Designing a nanobody against a DUF2158 protein

How does a binder grip a surface where aromatic and aliphatic side chains lie among exposed backbone groups? It has to cover the oily parts without stranding the polar ones, which give up water when buried and need new hydrogen-bond partners. The strands and loops of this site on a DUF2158 domain-containing protein from Burkholderiaceae pose that problem.

Target sequence: MTATTSQQEQQGDIVPHTTPYQTGDVFRLKSGGRPMTATWVGPVAFAPGIWLICEWFDASGKPQQGMFDAATLEPIVHA

Starting nanobody: QVQLQESGGGSVQPGGSLTLSCAASGYTSSIVEVGWFRQAPGKENEGVAAIVPRFGRATYADSVKGRFTISRDNAKDTVYLRMNSLKPEDTAIYYCASRDYYSSSDGEFDYWGQGTQVTVSS

Predicted complex (target, then binder):
């Protein structure tokens, strides 16, 4: 497909986050649980703080996703 | 690459109800969050409610909590705003907007509909 004028977006500046929360980082709930990999980090409208979408595999090996307030997570530094 | 189209606007008496729809098309699998915004004449655009459609996580501006409900029908790629107990101050053009996985991390909504008018008057 040839590009068209409707594709005039300049995919903007992808500036790395300076926060401790980046996609690809591994976390777990502060209350305990399995390691989870962040796949999205960002704000949620009308809610404070940083939010993450994380993925993990349950006990039967099936992929799972969830959305978490970063305040409930801790990083797994040596994962 | 996402297109949004609002519908369901109209005129209603105070205390009445309306449901707005925001139909998404294009690369809808990339959508992370859909928000409803409104602009009354002479006023700045303000956020009303938002939903993360994948997880059903809804948030609301204080001015509409308890009166408005945002929801999603995944099969139709459509987000709804159910507005109850409408007041004259809810009169505005309502816009839906979305951000996706590939948006910058600056928190902006990248795609916007054309808007639908809601008028609340006796």
């Amino acid at each position: 497909m040839t590009a068209t004028t409707s594709q005039q977006e300049q995919q903007g500046d992808i500036v790395p986050h300076t926060t401790p929360y980046q996609t690809g980082d591994v976390f777990r709930l502060k209350s305990g649980g399995r390691p989870m990999t962040a796949t999205w980090v960002g704000p949620v409208a009308f809610a404070p703080g940083i939010w993450l979408i994380c993925e993990w595999f349950d006990a039967s090996g099936k992929p799972q996703q969830g959305m978490f307030d970063a305040a409930t997570l801790e990083p797994i530094v040596h994962a | 690459q996402v297109q949004l189209q609002e519908s369901g606007g109209g005129s209603v008496q105070p205390g009445g109800s309306l449901t707005l729809s925001c139909a998404a098309s294009g690369y809808t699998s990339s959508i992370v969050e859909v928000g409803w915004f409104r602009q009354a004449p002479g006023k700045e655009n303000e956020g009303v409610a938002a939903i993360v459609p994948r997880f059903g996580r809804a948030t609301y501006a204080d001015s509409v909590k308890g009166r408005f409900t945002i929801s999603r029908d995944n099969a139709k790629d459509t987000v709804y705003l159910r507005m109850n107990s409408l007041k004259p101050e809810d009169t505005a053009i309502y816009y839906c907007a979305s951000r996706d996985y590939y948006s910058s991390s600056d928190g902006e909504f990248d795609y916007w509909g054309q808007g639908t008018q809601v008028t609340v008057s006796s």

All structures and binding effects here are predicted, and none is measured. Numbering is sequential along each chain and follows no antibody scheme. The edits lie in the nanobody's binding loops, CDR1 to CDR3. Each mutant is built on and compared with the running best, initially the starting nanobody.

Problem: What happens when V32W in CDR1 and V52I in CDR2 enlarge two valines?

Solution: Predicted affinity falls sharply. Val32 rests against target Trp40 and Val52 against target Met67, but the mutant has no reliable binding mode. Crowding by the new tryptophan is plausible, though neither edit is tested alone.

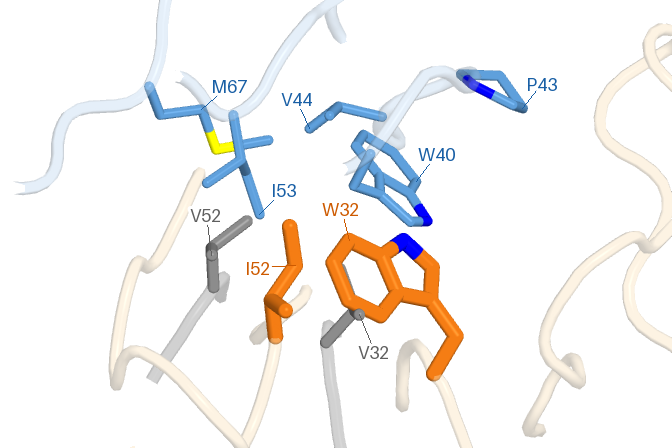
V32W and V52I near target Trp40 and Met67, with old side chains gray, new ones orange and target residues blue. In every panel, a dashed line is a polar contact in that particular model; the discussion ignores those that don't recur across predictions.

Problem: How do A50V and F55W in CDR2 fare with R99L and F109Y in CDR3?

Solution: They bring a large fall in predicted affinity. Ala50 meets target Phe46, Phe109 meets target Ala45, and Phe55 covers target Ile53, Gln65, Gly66 and Met67. Larger side chains may overfill these spots, but the mutant's placement is too uncertain to tell.

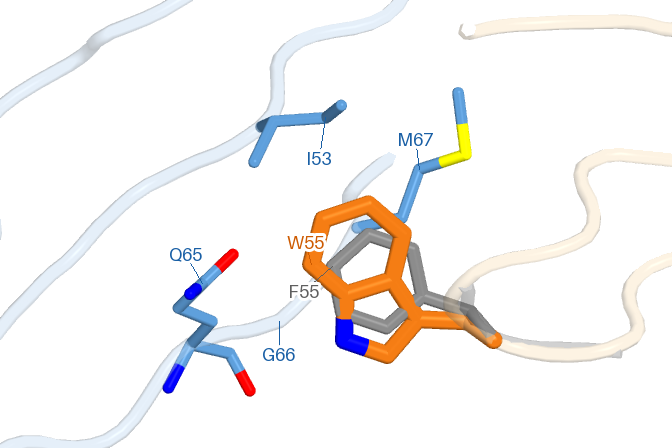
F55W overlaid on the earlier pose, beside target Ile53, Gln65, Gly66 and Met67.

Problem: What about A50H, R54K, F55Y and R99L?

Solution: Predicted affinity again falls steeply, and no dependable complex emerges. Histidine may be too bulky beside target Phe46, while tyrosine brings a hydroxyl to a largely nonpolar patch.

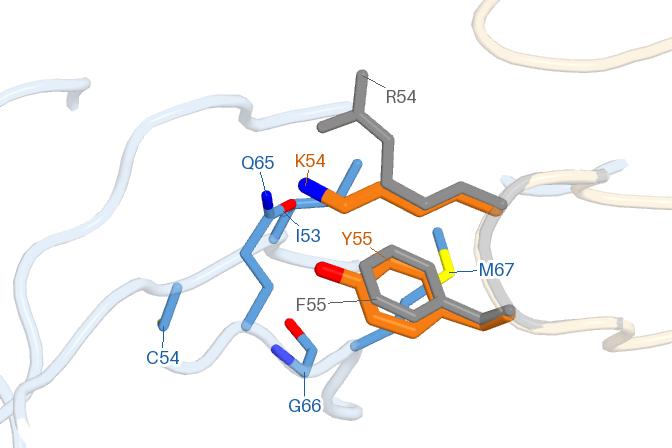
F55Y and R54K overlaid on the earlier pose, near target Ile53, Gln65 and Met67.

Problem: What does R54S alone do in CDR2?

Solution: Predicted affinity holds about steady, and the edit is not kept. Arg54 hydrogen-bonds to target Gln65, whereas serine finds no lasting partner. That bond seems to add little, perhaps because water competes for it.

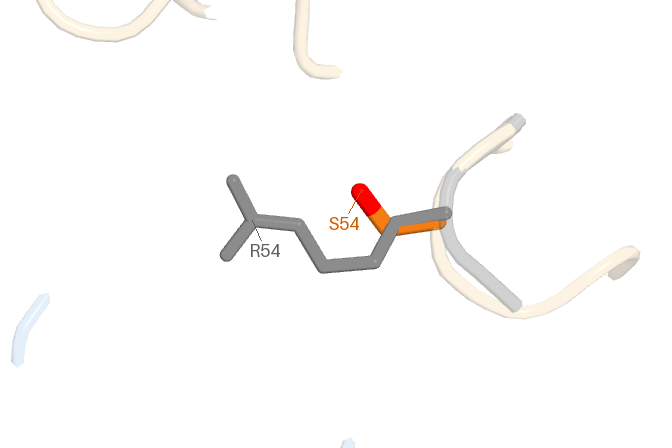
R54S, with the old binder overlaid on the new pose and no target residue close enough to draw.

Problem: What follows when S105F puts a ring into CDR3?

Solution: There is little change in predicted affinity, so the starting nanobody remains the running best. Ser105 has no steady contact, while phenylalanine reaches target Val41 and Gly42. An added contact need not bring a gain.

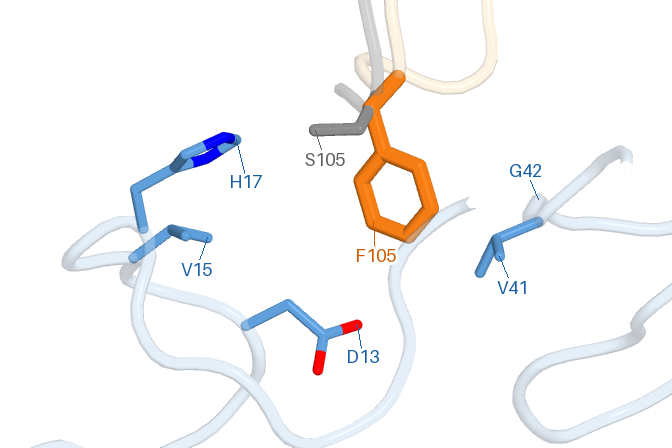
S105F beside target Val41 and Gly42.

Problem: How does V52I combine with the CDR3 edits R99W, Y101R and S105E?

Solution: Predicted affinity falls a long way. Tyr101 lies against target Trp40 and Ile53, and Arg99 grazes target Pro43 and Ala45. The mutant cannot be placed with confidence, so its contacts offer no explanation.

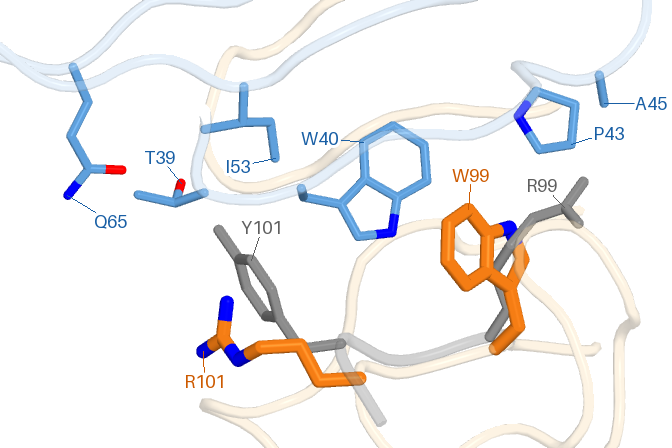
Y101R and R99W overlaid on the earlier pose, near target Trp40, Pro43 and Ile53.

Problem: What comes of enlarging two CDR3 residues through G107I and F109W?

Solution: Predicted affinity rises, and this mutant becomes the running best. Trp109 keeps phenylalanine's contact with target Ala45, using a broader ring. Gly107 only brushes target Pro43, and Ile107 has no steady partner, but binder Tyr101 gains packing and a hydrogen bond with target Thr39. The benefit may come partly from how the loop settles, and neither edit can claim it alone.

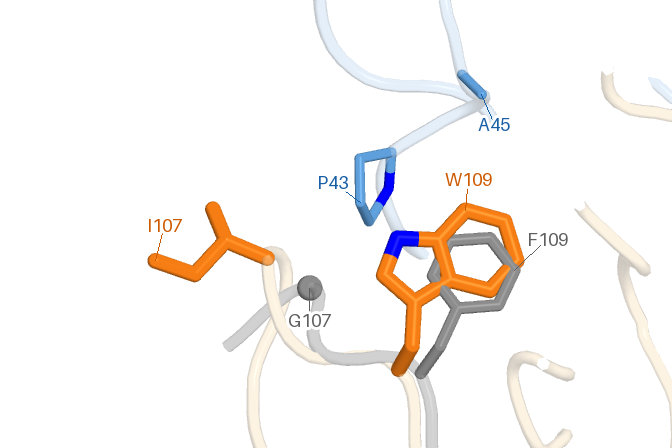
F109W and G107I beside target Pro43 and Ala45.

Problem: What does one more carbon in CDR1, V32L, do?

Solution: Predicted affinity rises, and the edit is carried forward. Leucine touches target Trp40, as valine does. Elsewhere, binder Ile107 now lies along target Pro43, Val44 and Ala45, while binder Ala61 leaves target Phe46 and binder Tyr101 leaves target Thr39. The longer side chain may reseat the interface.

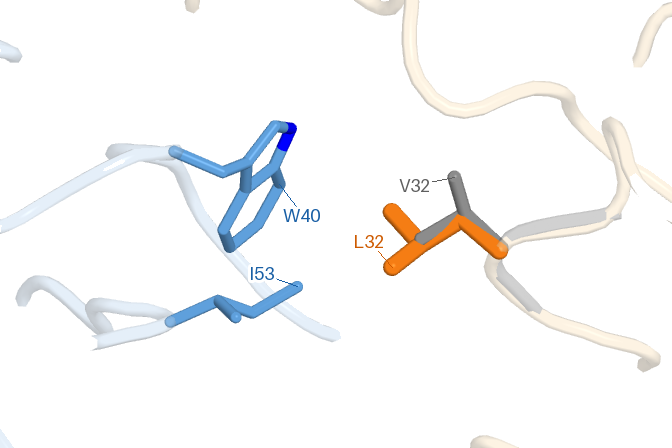
V32L near target Trp40 and Ile53, with the old binder overlaid on the new pose.

Problem: What happens with R57L in CDR2 plus Y101R, S103E and S105P in CDR3?

Solution: The result is a rise in predicted affinity, and all four edits join the running best. Arg57 contacts only target Trp51, whereas leucine also reaches target Val44 and Met67, an oily cluster suited to an uncharged side chain. Arg101 trades tyrosine's contact with target Ile53 for packing against target Trp40 and hydrogen bonds to the backbone and side chain of target Thr39. Ser103 skims target Trp40, while Glu103 hydrogen-bonds to target Thr23. Pro105, like serine, only grazes target Pro43. The credit belongs to the group.

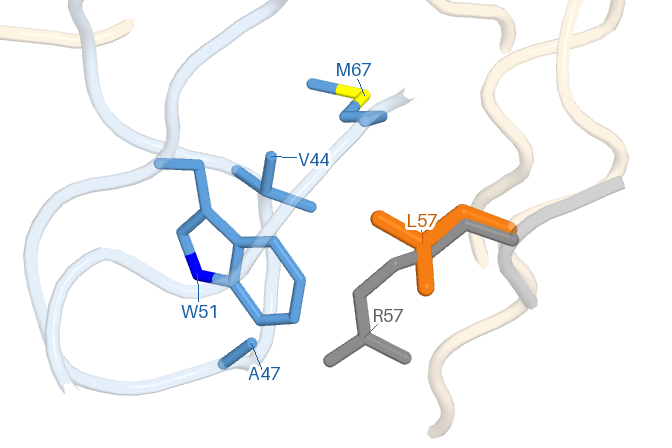
R57L among target Val44, Ala47, Trp51 and Met67.

Problem: How does a more hydrophobic CDR3, with R99V and S104L, fare?

Solution: Predicted affinity falls sharply. Leu104 packs against target Gly42 and Pro43, which serine hardly reaches. However, Val99 loses the hydrogen bond that Arg99 now donates to the backbone of target Pro43, and binder Arg101 loses a bond to target Thr39. The added packing apparently cannot compensate.

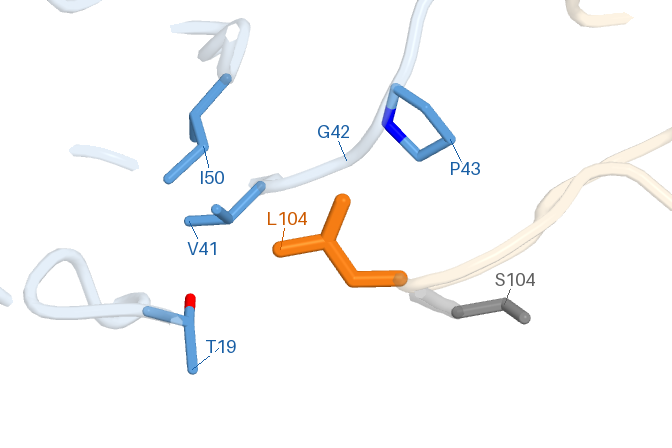
S104L beside target Gly42 and Pro43.

Problem: What do E33R in CDR1 and A50V, V52Y and F55L in CDR2 do together?

Solution: They cause a steep fall in predicted affinity, leaving the binding geometry unresolved. Glu33 hydrogen-bonds to the backbone of target Ala45, and arginine cannot replace it as an acceptor. Tyr52 may also crowd target Met67.

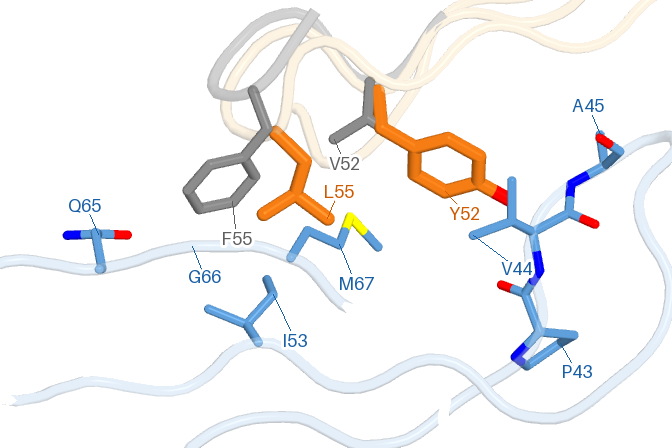
F55L and V52Y overlaid on the earlier pose, near target Ile53, Gln65 and Met67.

Problem: What is the effect of R54W with R99E?

Solution: Predicted affinity falls. Trp54 merely brushes target Gln65 where arginine forms a hydrogen bond, and Glu99 loses the bond to target Pro43. Since R54S is tolerated, suspicion rests on glutamate, which cannot donate to a backbone carbonyl, though tryptophan's bulk may matter too.

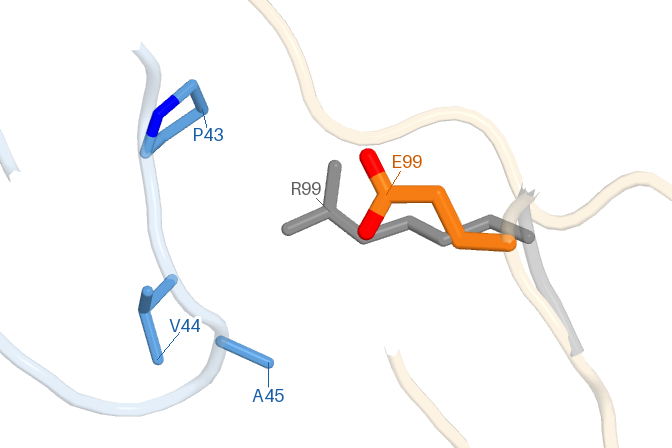
R99E near target Pro43, Val44 and Ala45.

Problem: How do L57F, R101D, E103G and I107G change things?

Solution: Predicted affinity falls far below that of the running best. Phe57 misses target Met67, Gly103 loses target Thr23, and Asp101 exchanges the bonds to target Thr39 for a backbone bond to target Trp40. Gly107 gives up nearly all packing along target Pro43 to Ala45. These losses probably add up.

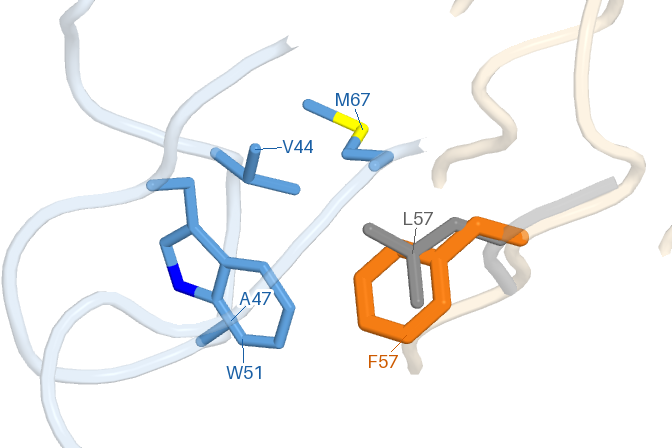
L57F beside target Val44, Trp51 and Met67.

Problem: What does I107P do on its own?

Solution: Predicted affinity falls. Isoleucine spans target Pro43, Val44 and Ala45, whereas proline reaches only the first. Shorter reach is a likely cause, and proline may also constrain CDR3.

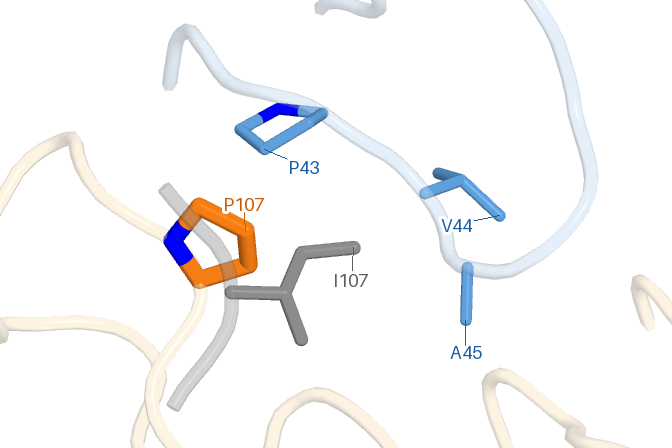
I107P beside target Pro43, Val44 and Ala45.

Problem: What results from L32I, T59S, E103I and D106A, spread over all three loops?

Solution: The fall in predicted affinity is large. Ile32 still touches target Trp40, and Ser59 keeps threonine's bond to the backbone of target Ala45 and its contact with target Phe46. But Ile103 loses the bond to target Thr23, Ala106 loses a faint touch on target Pro43, and binder Ile107 slips off target Ala45. These changes may explain only part of the fall.

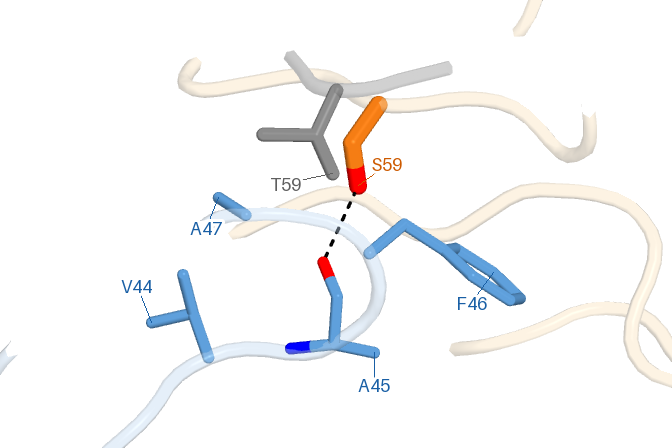
T59S beside target Ala45 and Phe46.

Problem: What happens when R101M removes a CDR3 charge?

Solution: Predicted affinity is essentially unchanged, and Arg101 stays. Methionine gives up the bonds to target Thr39 but lies against target Trp40 and Ile53, suggesting that packing can stand in for hydrogen bonding here.

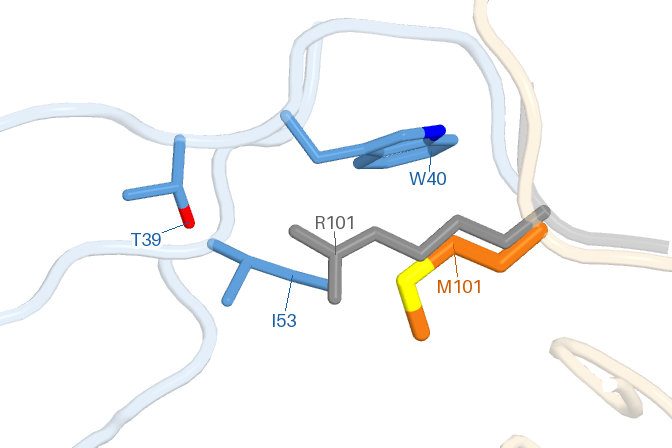
R101M near target Thr39, Trp40 and Ile53.

Problem: How does a mutant with F55L, T59I, E103R and I107R fare?

Solution: Its predicted affinity falls heavily, and it has no trustworthy pose. Plausible costs include losing the Phe55 ring and the Thr59 hydroxyl, and placing a charge beside the target's nonpolar Pro43 to Ala45 stretch.

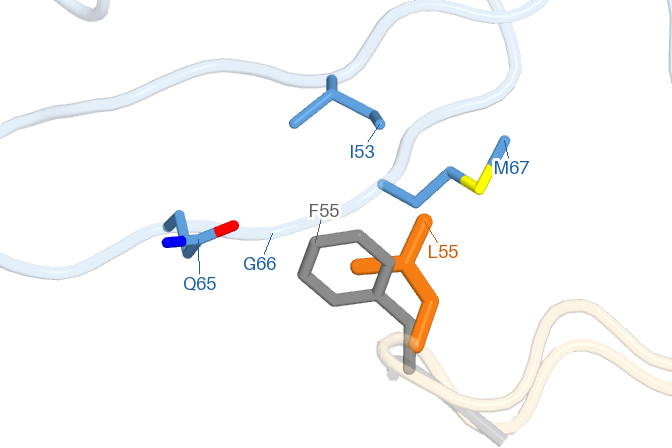
F55L overlaid on the earlier pose, beside target Ile53, Gln65, Gly66 and Met67.

Problem: What do L32K, A50K, R99T and S104N bring?

Solution: Predicted affinity falls steeply, with no clear docking arrangement. Lysines replace the residues touching target Trp40 and Phe46, where burying a charge is probably costly, and the Arg99 donor is gone too.

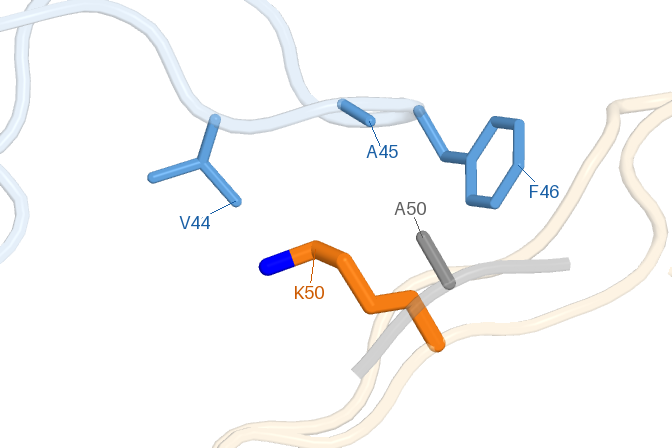
A50K near target Val44, Ala45 and Phe46.

Problem: What about F55N, L57Q and T59I in CDR2, with I107V in CDR3?

Solution: A large fall in predicted affinity follows, and the modelled complex is unreliable. Polar amides replace two hydrophobic side chains that meet target Met67, probably a poor match for that surface.

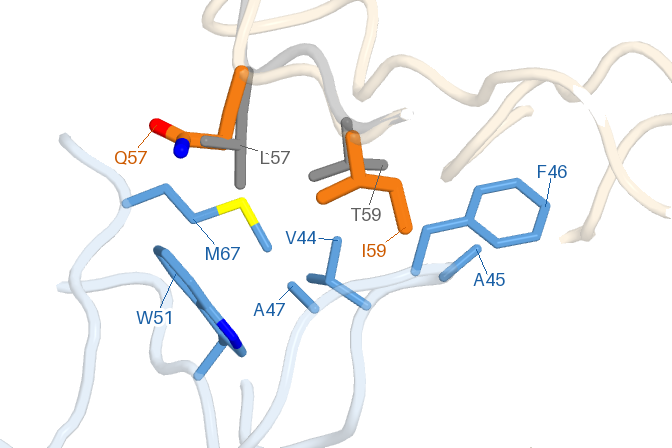
T59I and L57Q overlaid on the earlier pose, near target Phe46, Trp51 and Met67.

The best design overall carries V32L, R57L, Y101R, S103E, S105P, G107I and F109W. Its predicted affinity is far above that of the start, and its interface is modelled with confidence.

Final sequence: QVQLQESGGGSVQPGGSLTLSCAASGYTSSILEVGWFRQAPGKENEGVAAIVPRFGLATYADSVKGRFTISRDNAKDTVYLRMNSLKPEDTAIYYCASRDRYESPDIEWDYWGQGTQVTVSS

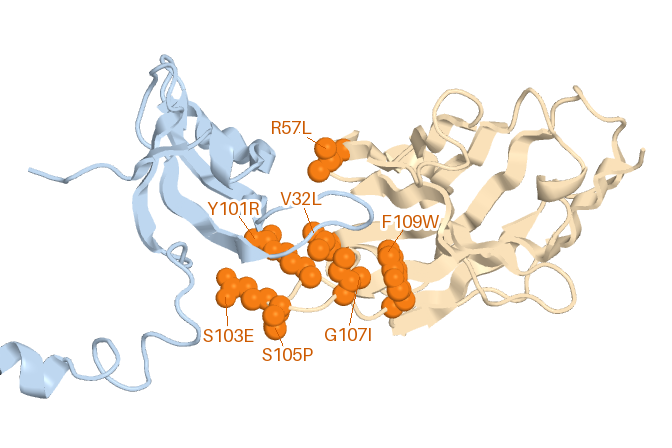
The final complex, with the target pale blue, the binder pale orange and side chains that differ from the start as orange spheres.

For this target, the predictions favor closely fitted hydrophobic side chains: Leu32 on target Trp40, a small Ala50 on target Phe46, and Val52, Phe55 and Leu57 around target Met67. Ile107 covers the target's Pro43 to Ala45 loop, with Trp109 alongside. Single edits support Leu32 and Ile107, while the evidence for the rest comes from combinations.

They also favor polar partners for that loop's backbone, with Glu33 and Thr59 at target Ala45 and Arg99 at target Pro43, plus Glu103 at target Thr23. Binder positions 54, 101 and 105 each tolerate a quite different side chain. The changes to avoid, judged mostly from grouped edits, are enlarging binder Ala50 or Val52, replacing binder Phe55 or Arg99, shortening binder Ile107, and putting charged or polar groups where the binder's hydrophobic residues meet the target.